The binder covers a surface built largely from the loops of its target, an immunity protein 35 domain-containing protein from Streptomyces. Exposed aromatic rings, backbone groups and charged side chains all lie within reach of this 80-residue helical minibinder.

Target sequence: MLDRKEAQELAARYLDEQSRSWPSNDVRLILESCFIDGDRFIGPFNTIRFLDHDDEMERIAGNYPVCVDLKTGECGFITRAEADDFMDRGLF

Starting binder: MSIEEKYSDIIEKLRKKIKKLFKEGKLNKETAKEIYEEVEEEVGGDEKILNVVIQSLLNSLDPEEKREFIKLLNEAFPFV

Predicted complex (target, then binder):
Amino acid sequence: MLDRKEAQELAARYLDEQSRSWPSNDVRLILESCFIDGDRFIGPFNTIRFLDHDDEMERIAGNYPVCVDLKTGECGFITRAEADDFMDRGLF
Amino acid sequence: MSIEEKYSDIIEKLRKKIKKLFKEGKLNKETAKEIYEEVEEEVGGDEKILNVVIQSLLNSLDPEEKREFIKLLNEAFPFV
Repeated sequence: MLDRKEAQELAARYLDEQSRSWPSNDVRLILESCFIDGDRFIGPFNTIRFLDHDDEMERIAGNYPVCVDLKTGECGFITRAEADDFMDRGLF
Repeated sequence: MSIEEKYSDIIEKLRKKIKKLFKEGKLNKETAKEIYEEVEEEVGGDEKILNVVIQSLLNSLDPEEKREFIKLLNEAFPFV
């Protein structure tokens, strides 16, 4: 089973790979907002311009966090239903 | 064909809707959420496509509309 550090590295790599084709592609994980829920690492992200330079005009919105399966290392994004569940449980 | 080109019709429709709502003082958390959900329905819930389309919509807005829409979306979906 992956530990948090291993999952975070996979999530960061996956985000870099996926974001290459995005209109707002200079993005990173929000490390202080990452968490583990059960067997999944959840990694919220935004643009470096917003996170590190306070550029509110470059902030992206409605972007579902990265998720990593801790048993398999499989990466993806959470669904709307999962995001709603996390919001209902106060994890966001 | 890029995702932006494939979804250009809904992007343009919603750009105009945001402009109208903003001008009328009716762009708020509820109307912003409805706009987001309209995109979500159009892309069939595909999270990757949704992200690109929302980014493209944001980039199509005048600065003052974009600033307000970003704020409202983050209030409606506070997962970042």

All structures and binding effects here are inferred by computation, not observed in experiments.

At the start, binder helix 2 faces the target's Gly62, Tyr64 and Arg80. Helix 3 reaches from Tyr64 to Trp22, Pro23 and Ser24, helix 4 follows the target from Met57 to Ala61, and the binder's tail lies near Met87 and Phe92. Each mutant is made from, and compared with, the baseline, meaning the best design so far.

## Mutant 1: K66F

Once K66F is in the sequence, predicted affinity is lower. Lys66, in binder helix 4, rests against the target's Met57 and hydrogen-bonds to its backbone. Phenylalanine keeps the packing but has no donor for that bond, a plausible cause of the loss. A few contacts form elsewhere, while binder Asn74 loses its hold on the target. The starting design remains the baseline.

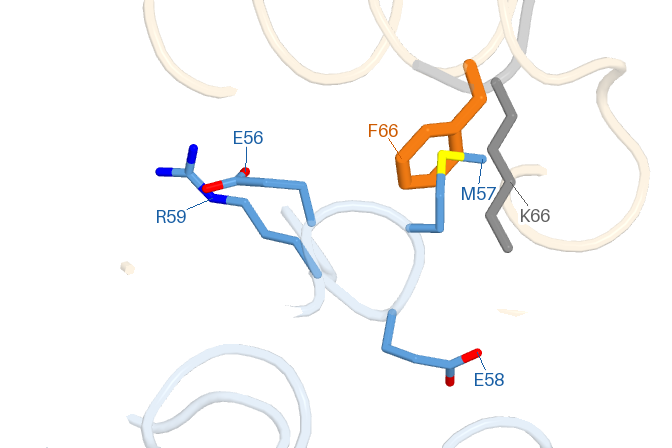
K66F near the target's Glu56, Met57, Glu58 and Arg59, with the old side chain gray, the new one orange and target residues blue. These views use one predicted model apiece and draw its polar contacts as dashes; the text goes by what most predictions agree on, which may be fewer bonds.

## Mutant 2: N74D and F79M

With N74D and F79M, the binder is predicted to hold the target more loosely. In helix 4, Asp74 gains a salt bridge to the target's Arg59 but gives up asparagine's contact with Ala61. In the tail, Met79 reaches less of the target than Phe79, losing Asn63, Ala83 and Met87. A flexible chain may fill this site less well than a ring, though either replacement could be responsible. Neither is kept.

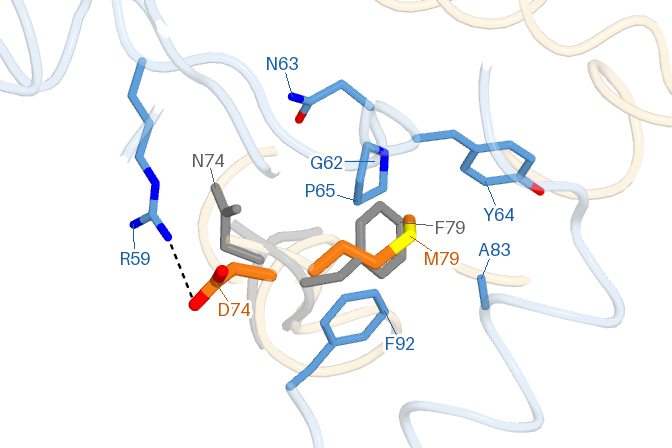
F79M and N74D with the target's Arg59, Gly62, Asn63, Tyr64, Pro65, Ala83 and Phe92.

## Mutant 3: E37D

Relative to the baseline, E37D makes the modelled interaction stronger. Both glutamate and aspartate at this helix 2 position form a salt bridge with the target's Arg80, so the contacts do not explain the gain. Perhaps the shorter side chain gives up less freedom on pairing. Asp37 joins the baseline.

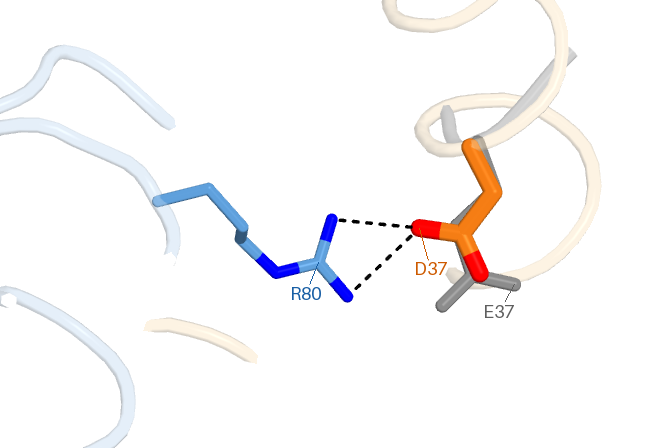
E37D beside the target's Arg80.

## Mutant 4: E47H and Q55V

Our model estimates that E47H with Q55V greatly diminishes binding. Both lie in helix 3. His47 touches the target's Tyr64 and Thr79 as glutamate does, but without the negative charge. Val55 stays against the target's Pro23 and Ile60, yet loses glutamine's contact with Trp22 and its hydrogen bond to the Ser24 backbone. That bond is a suspect, but the pair cannot settle the matter. Both are dropped.

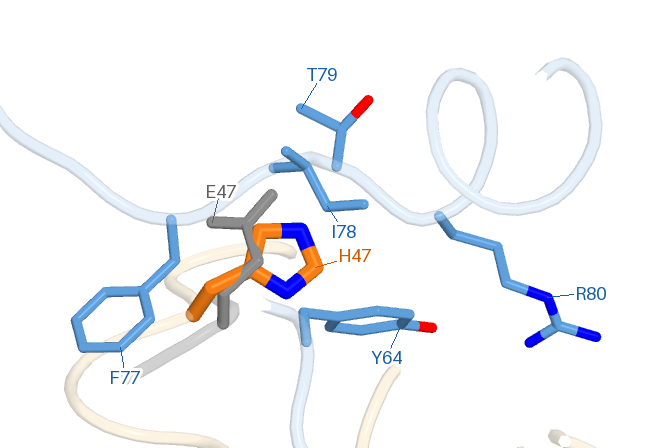
E47H among the target's Tyr64, Phe77, Ile78, Thr79 and Arg80.

## Mutant 5: Y36F

Next is the binder carrying Y36F, which is predicted to outperform the baseline. Tyr36, in helix 2, lies against the target's Gly62 and Tyr64 and hydrogen-bonds to both. Phenylalanine keeps the ring contacts without the bonds. Burying a hydroxyl means stripping water from it, and here the bonds may not repay that cost. Phe36 is carried forward.

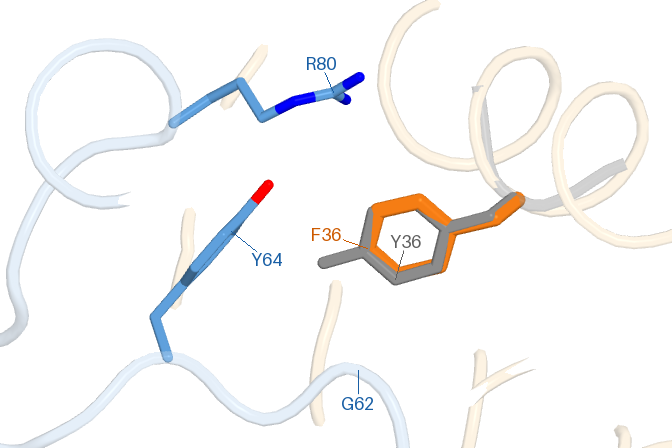
Y36F with the target's Gly62, Tyr64 and Arg80.

## Mutant 6: F79N

Once F79N is introduced, expected affinity is far lower. The binder's Phe79 spreads across the target's Gly62, Asn63, Tyr64, Pro65, Ala83, Met87 and Phe92. Small, polar asparagine abandons them all and only grazes Pro44, and helix 3 sheds some contacts too. The ring appears to be a hydrophobic anchor, and the baseline retains it.

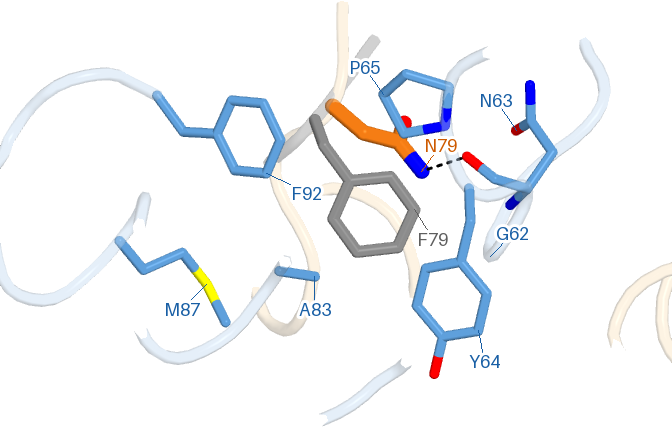
F79N with the target's Gly62, Asn63, Tyr64, Pro65, Ala83, Met87 and Phe92.

## Mutant 7: F36Y and I70K

As for F36Y with I70K, this binder is predicted to bind much more loosely. Tyr36 restores the hydrogen bonds to the target's Gly62 and Tyr64, undoing a favorable replacement. In helix 4, Ile70 leans on the target's Arg59, whereas Lys70 touches Ala61 and bonds to the backbone of Glu56, Met57 and Arg59. The size of the loss suggests that lysine contributes, perhaps because its charge is costly to bury. The baseline is unchanged.

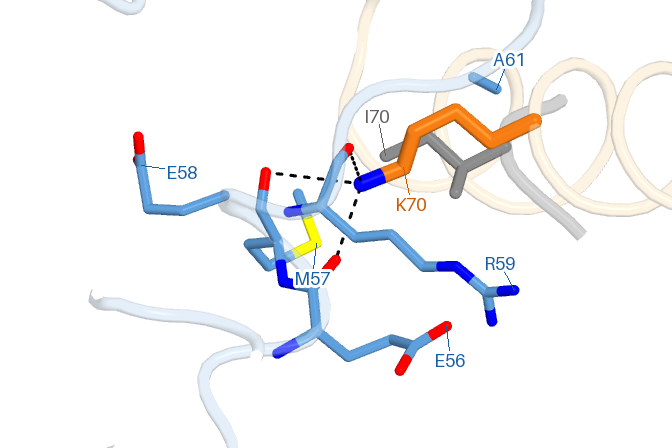
I70K near the target's Glu56, Met57, Glu58, Arg59 and Ala61.

## Mutant 8: Q55V

Compared with the baseline, Q55V makes the computed interaction much weaker. Valine still meets the target's Pro23 and Ile60 but loses both packing and hydrogen bonding at Ser24. It is short, has no polar tip and favors helices less than glutamine does. This replacement could therefore account for the loss in mutant 4, leaving the effect of His47 unknown. Gln55 stays.

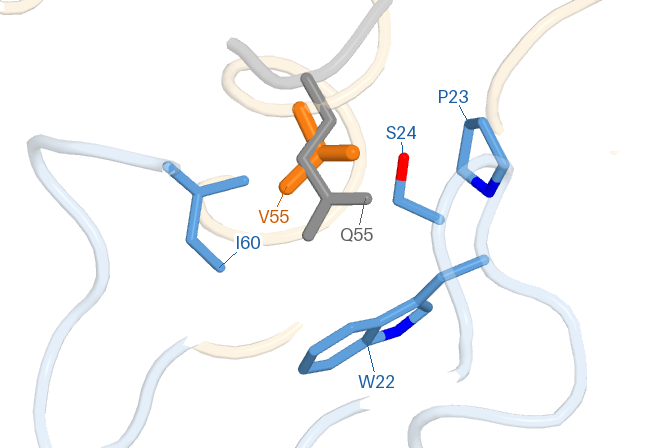
Q55V with the target's Trp22, Pro23, Ser24 and Ile60.

## Mutant 9: I54V and N74D

The model estimates that I54V with N74D reduces binding. Position 54, in helix 3, only brushes the target's Ala61 with either side chain. Asp74 again trades contact with Ala61 for a salt bridge to Arg59, and an exposed charge pair may be worth little in water. Both mutants containing Asp74 lose ground, although its own effect is not isolated. Neither replacement is adopted.

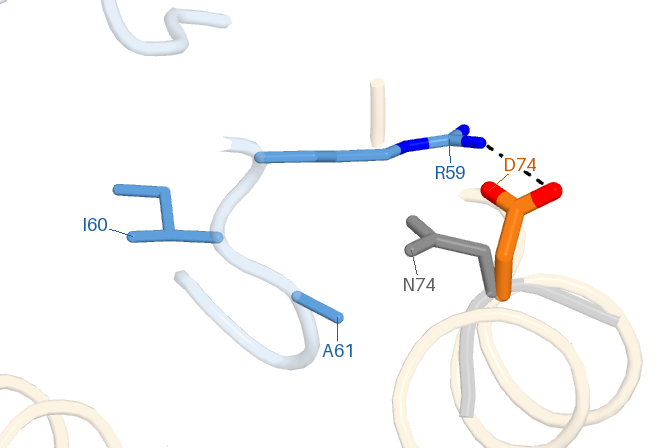
N74D beside the target's Arg59, Ile60 and Ala61.

## Mutant 10: V52I and R67I

Here the binder carries V52I and R67I, and is expected to bind better than the baseline. Ile52, in helix 3, presents a slightly larger side chain to valine's partners, the target's Trp22 and Pro23. Ile67, in helix 4, keeps arginine's contact with the target's Met57 and adds Glu56, while binder Pro63 also settles against Met57. Better nonpolar packing at either site could explain the gain. Both enter the baseline.

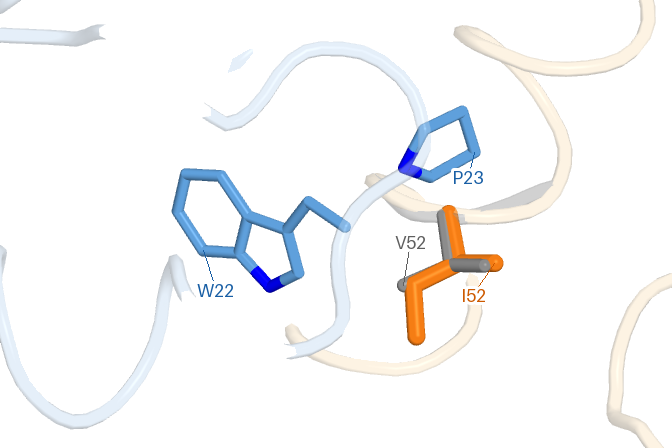
V52I against the target's Trp22 and Pro23.

## Mutant 11: N51I and L58A

With N51I and L58A in place, predicted affinity is higher. Both are in helix 3. Asn51 touches only the target's Trp22, but isoleucine also reaches Phe45 and Asn63, placing a hydrophobic side chain among aromatic rings. Leu58 skims the target from Arg59 to Ala61, and alanine makes no lasting contact.

Nearby, binder Ile70 gains the target's Ala61 and binder Asn74 bonds to the Ile60 backbone, though Ile52 and Phe79 each lose a partner. Added packing at 51, extra room at 58, or both may help. The pair is carried forward.

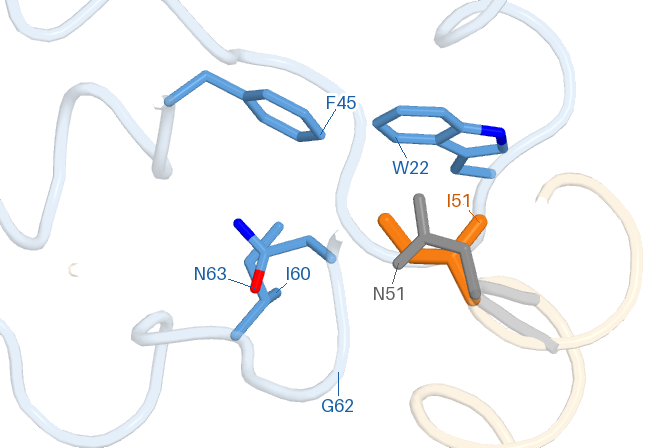
N51I among the target's Trp22, Phe45, Ile60, Gly62 and Asn63.

## Mutant 12: N59K and K66F

Given N59K and K66F, the binder is predicted to hold the target about as tightly as the baseline does. Asn59, in helix 3, hardly reaches the target's Pro23. Lysine contacts Pro23, hydrogen-bonds to Ser24 and forms a salt bridge with Glu58. Phe66 again forfeits the bond to the target's Met57 backbone. Since K66F alone is unfavorable in mutant 1, a gain and a loss may be cancelling. The baseline stands.

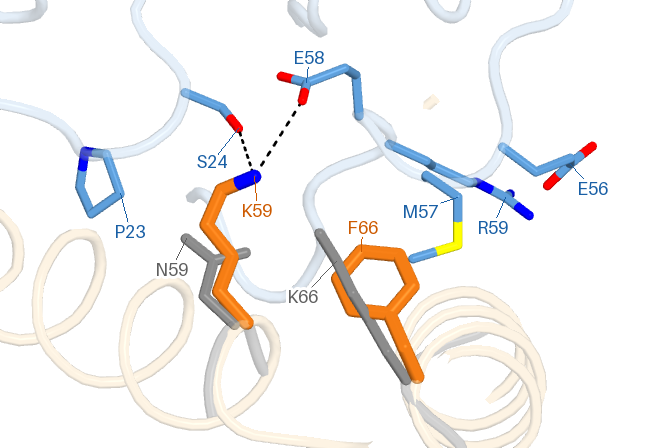
N59K and K66F with the target's Pro23, Ser24, Glu56, Met57, Glu58 and Arg59.

## Mutant 13: Q55Y

Relative to the baseline, Q55Y weakens the modelled interaction. Tyrosine lies against the target's Pro23, Ser24 and Ile60 but does not reproduce glutamine's bond to the Ser24 backbone. Both a smaller and a larger side chain now lose that bond and fare worse, suggesting that a well-placed polar group matters more than bulk. Gln55 is retained.

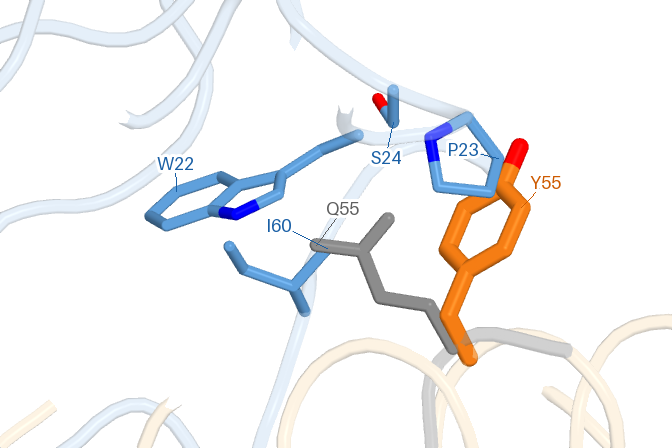
Q55Y with the target's Trp22, Pro23, Ser24 and Ile60.

## Mutant 14: I54M

By our model's estimate, I54M leaves binding essentially unchanged. Methionine, like isoleucine, makes only glancing contact with the target's Ala61. This helix 3 position seems too peripheral for a swap between similar-sized hydrophobic residues to matter. The baseline keeps Ile54.

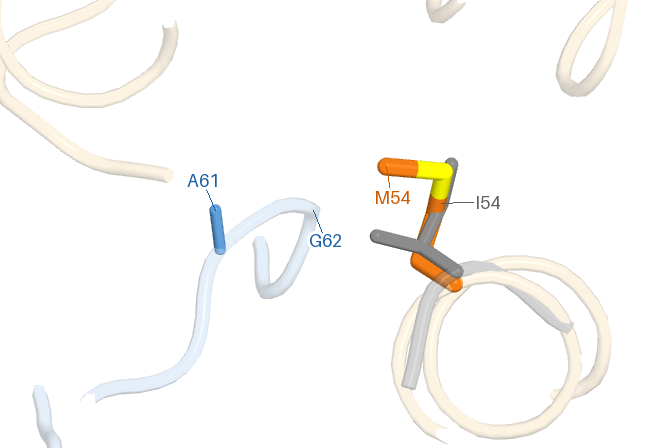
I54M near the target's Ala61 and Gly62.

## Mutant 15: L73I

This binder, carrying L73I, roughly matches the baseline in predicted binding. Both isomers pack from helix 4 against the target's Ala61, whose small methyl group apparently accepts either branching pattern. Leu73 stays.

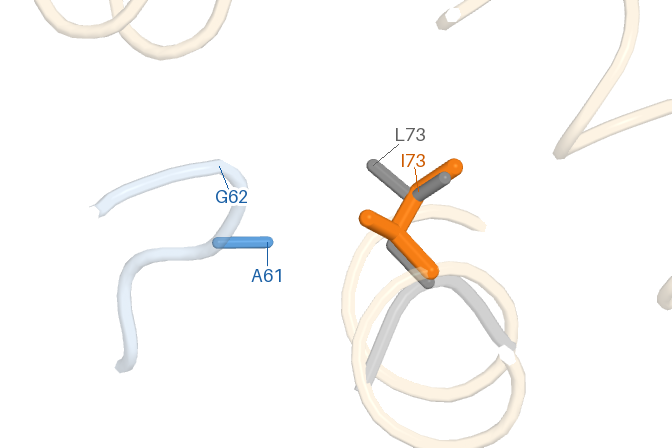
L73I near the target's Ala61 and Gly62.

## Mutant 16: K66F and A76V

Once K66F and A76V are in the sequence, computed affinity is lower. Val76, in helix 4, scarcely reaches the target's Met87, just like alanine. Phe66 once more lacks the bond to the Met57 backbone, and binder Ile67 loses the target's Glu56. The result agrees with mutant 1, though valine may share responsibility. Neither is kept.

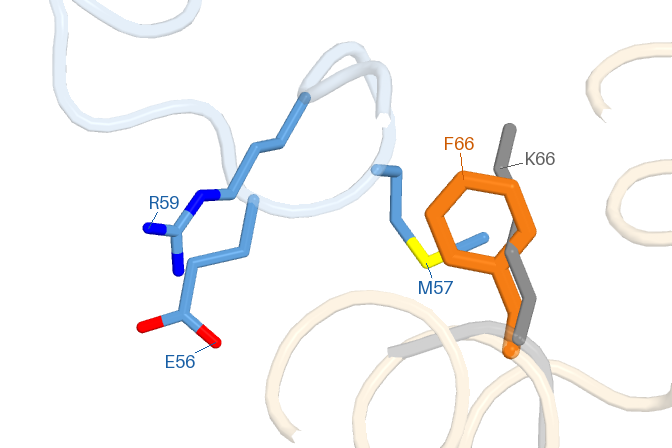
K66F beside the target's Glu56, Met57 and Arg59.

## The resulting design

The best design overall is mutant 11, which carries Y36F, E37D, N51I, V52I, L58A and R67I. It is predicted to bind far better than the starting design, with a confidently modelled interface.

Final binder: MSIEEKYSDIIEKLRKKIKKLFKEGKLNKETAKEIFDEVEEEVGGDEKILIIVIQSLANSLDPEEKIEFIKLLNEAFPFV

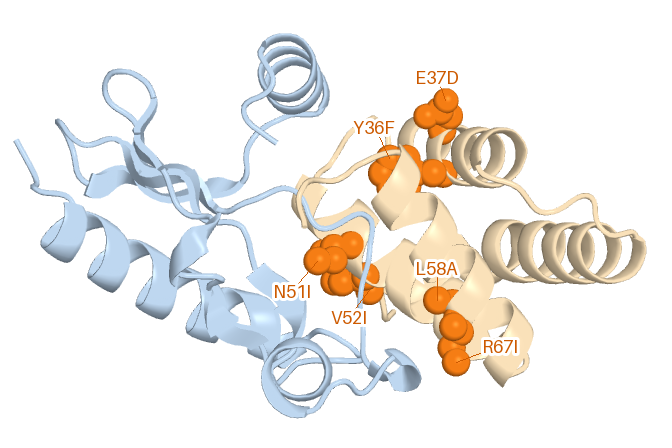
The whole final complex, with the target pale blue, the binder pale orange and side chains that differ from the start as orange spheres.

## What this target wants

The predictions favor hydrophobic packing at several sites. The clearest is binder Phe79, against the target's Tyr64, Pro65, Ala83, Met87 and Phe92. At binder position 36, beside the target's Gly62 and Tyr64, phenylalanine is preferred to tyrosine. Isoleucines at 51 and 52 cover the target's Trp22, while those at 67 and 70 lie along its Glu56 to Ala61 stretch. Support for Ile51, Ile52, Ile67 and Ala58 comes only from paired replacements.

The predictions also favor particular polar partners: binder Gln55 for the target's Ser24 backbone, Lys66 for its Met57 backbone, and Asp37 for its Arg80, which also pairs with the unvaried binder Glu40. Positions 54 and 73 tolerate methionine and isoleucine, respectively.

The replacements to avoid, on these predictions, are a small polar residue at 79, valine or tyrosine at 55, and phenylalanine on its own at 66. Lysine at 70 and aspartate at 74 are suspect, though neither is tested alone. Both add polar bonds in mutants predicted to bind worse, so a new hydrogen bond or salt bridge is not enough reason to give up existing packing.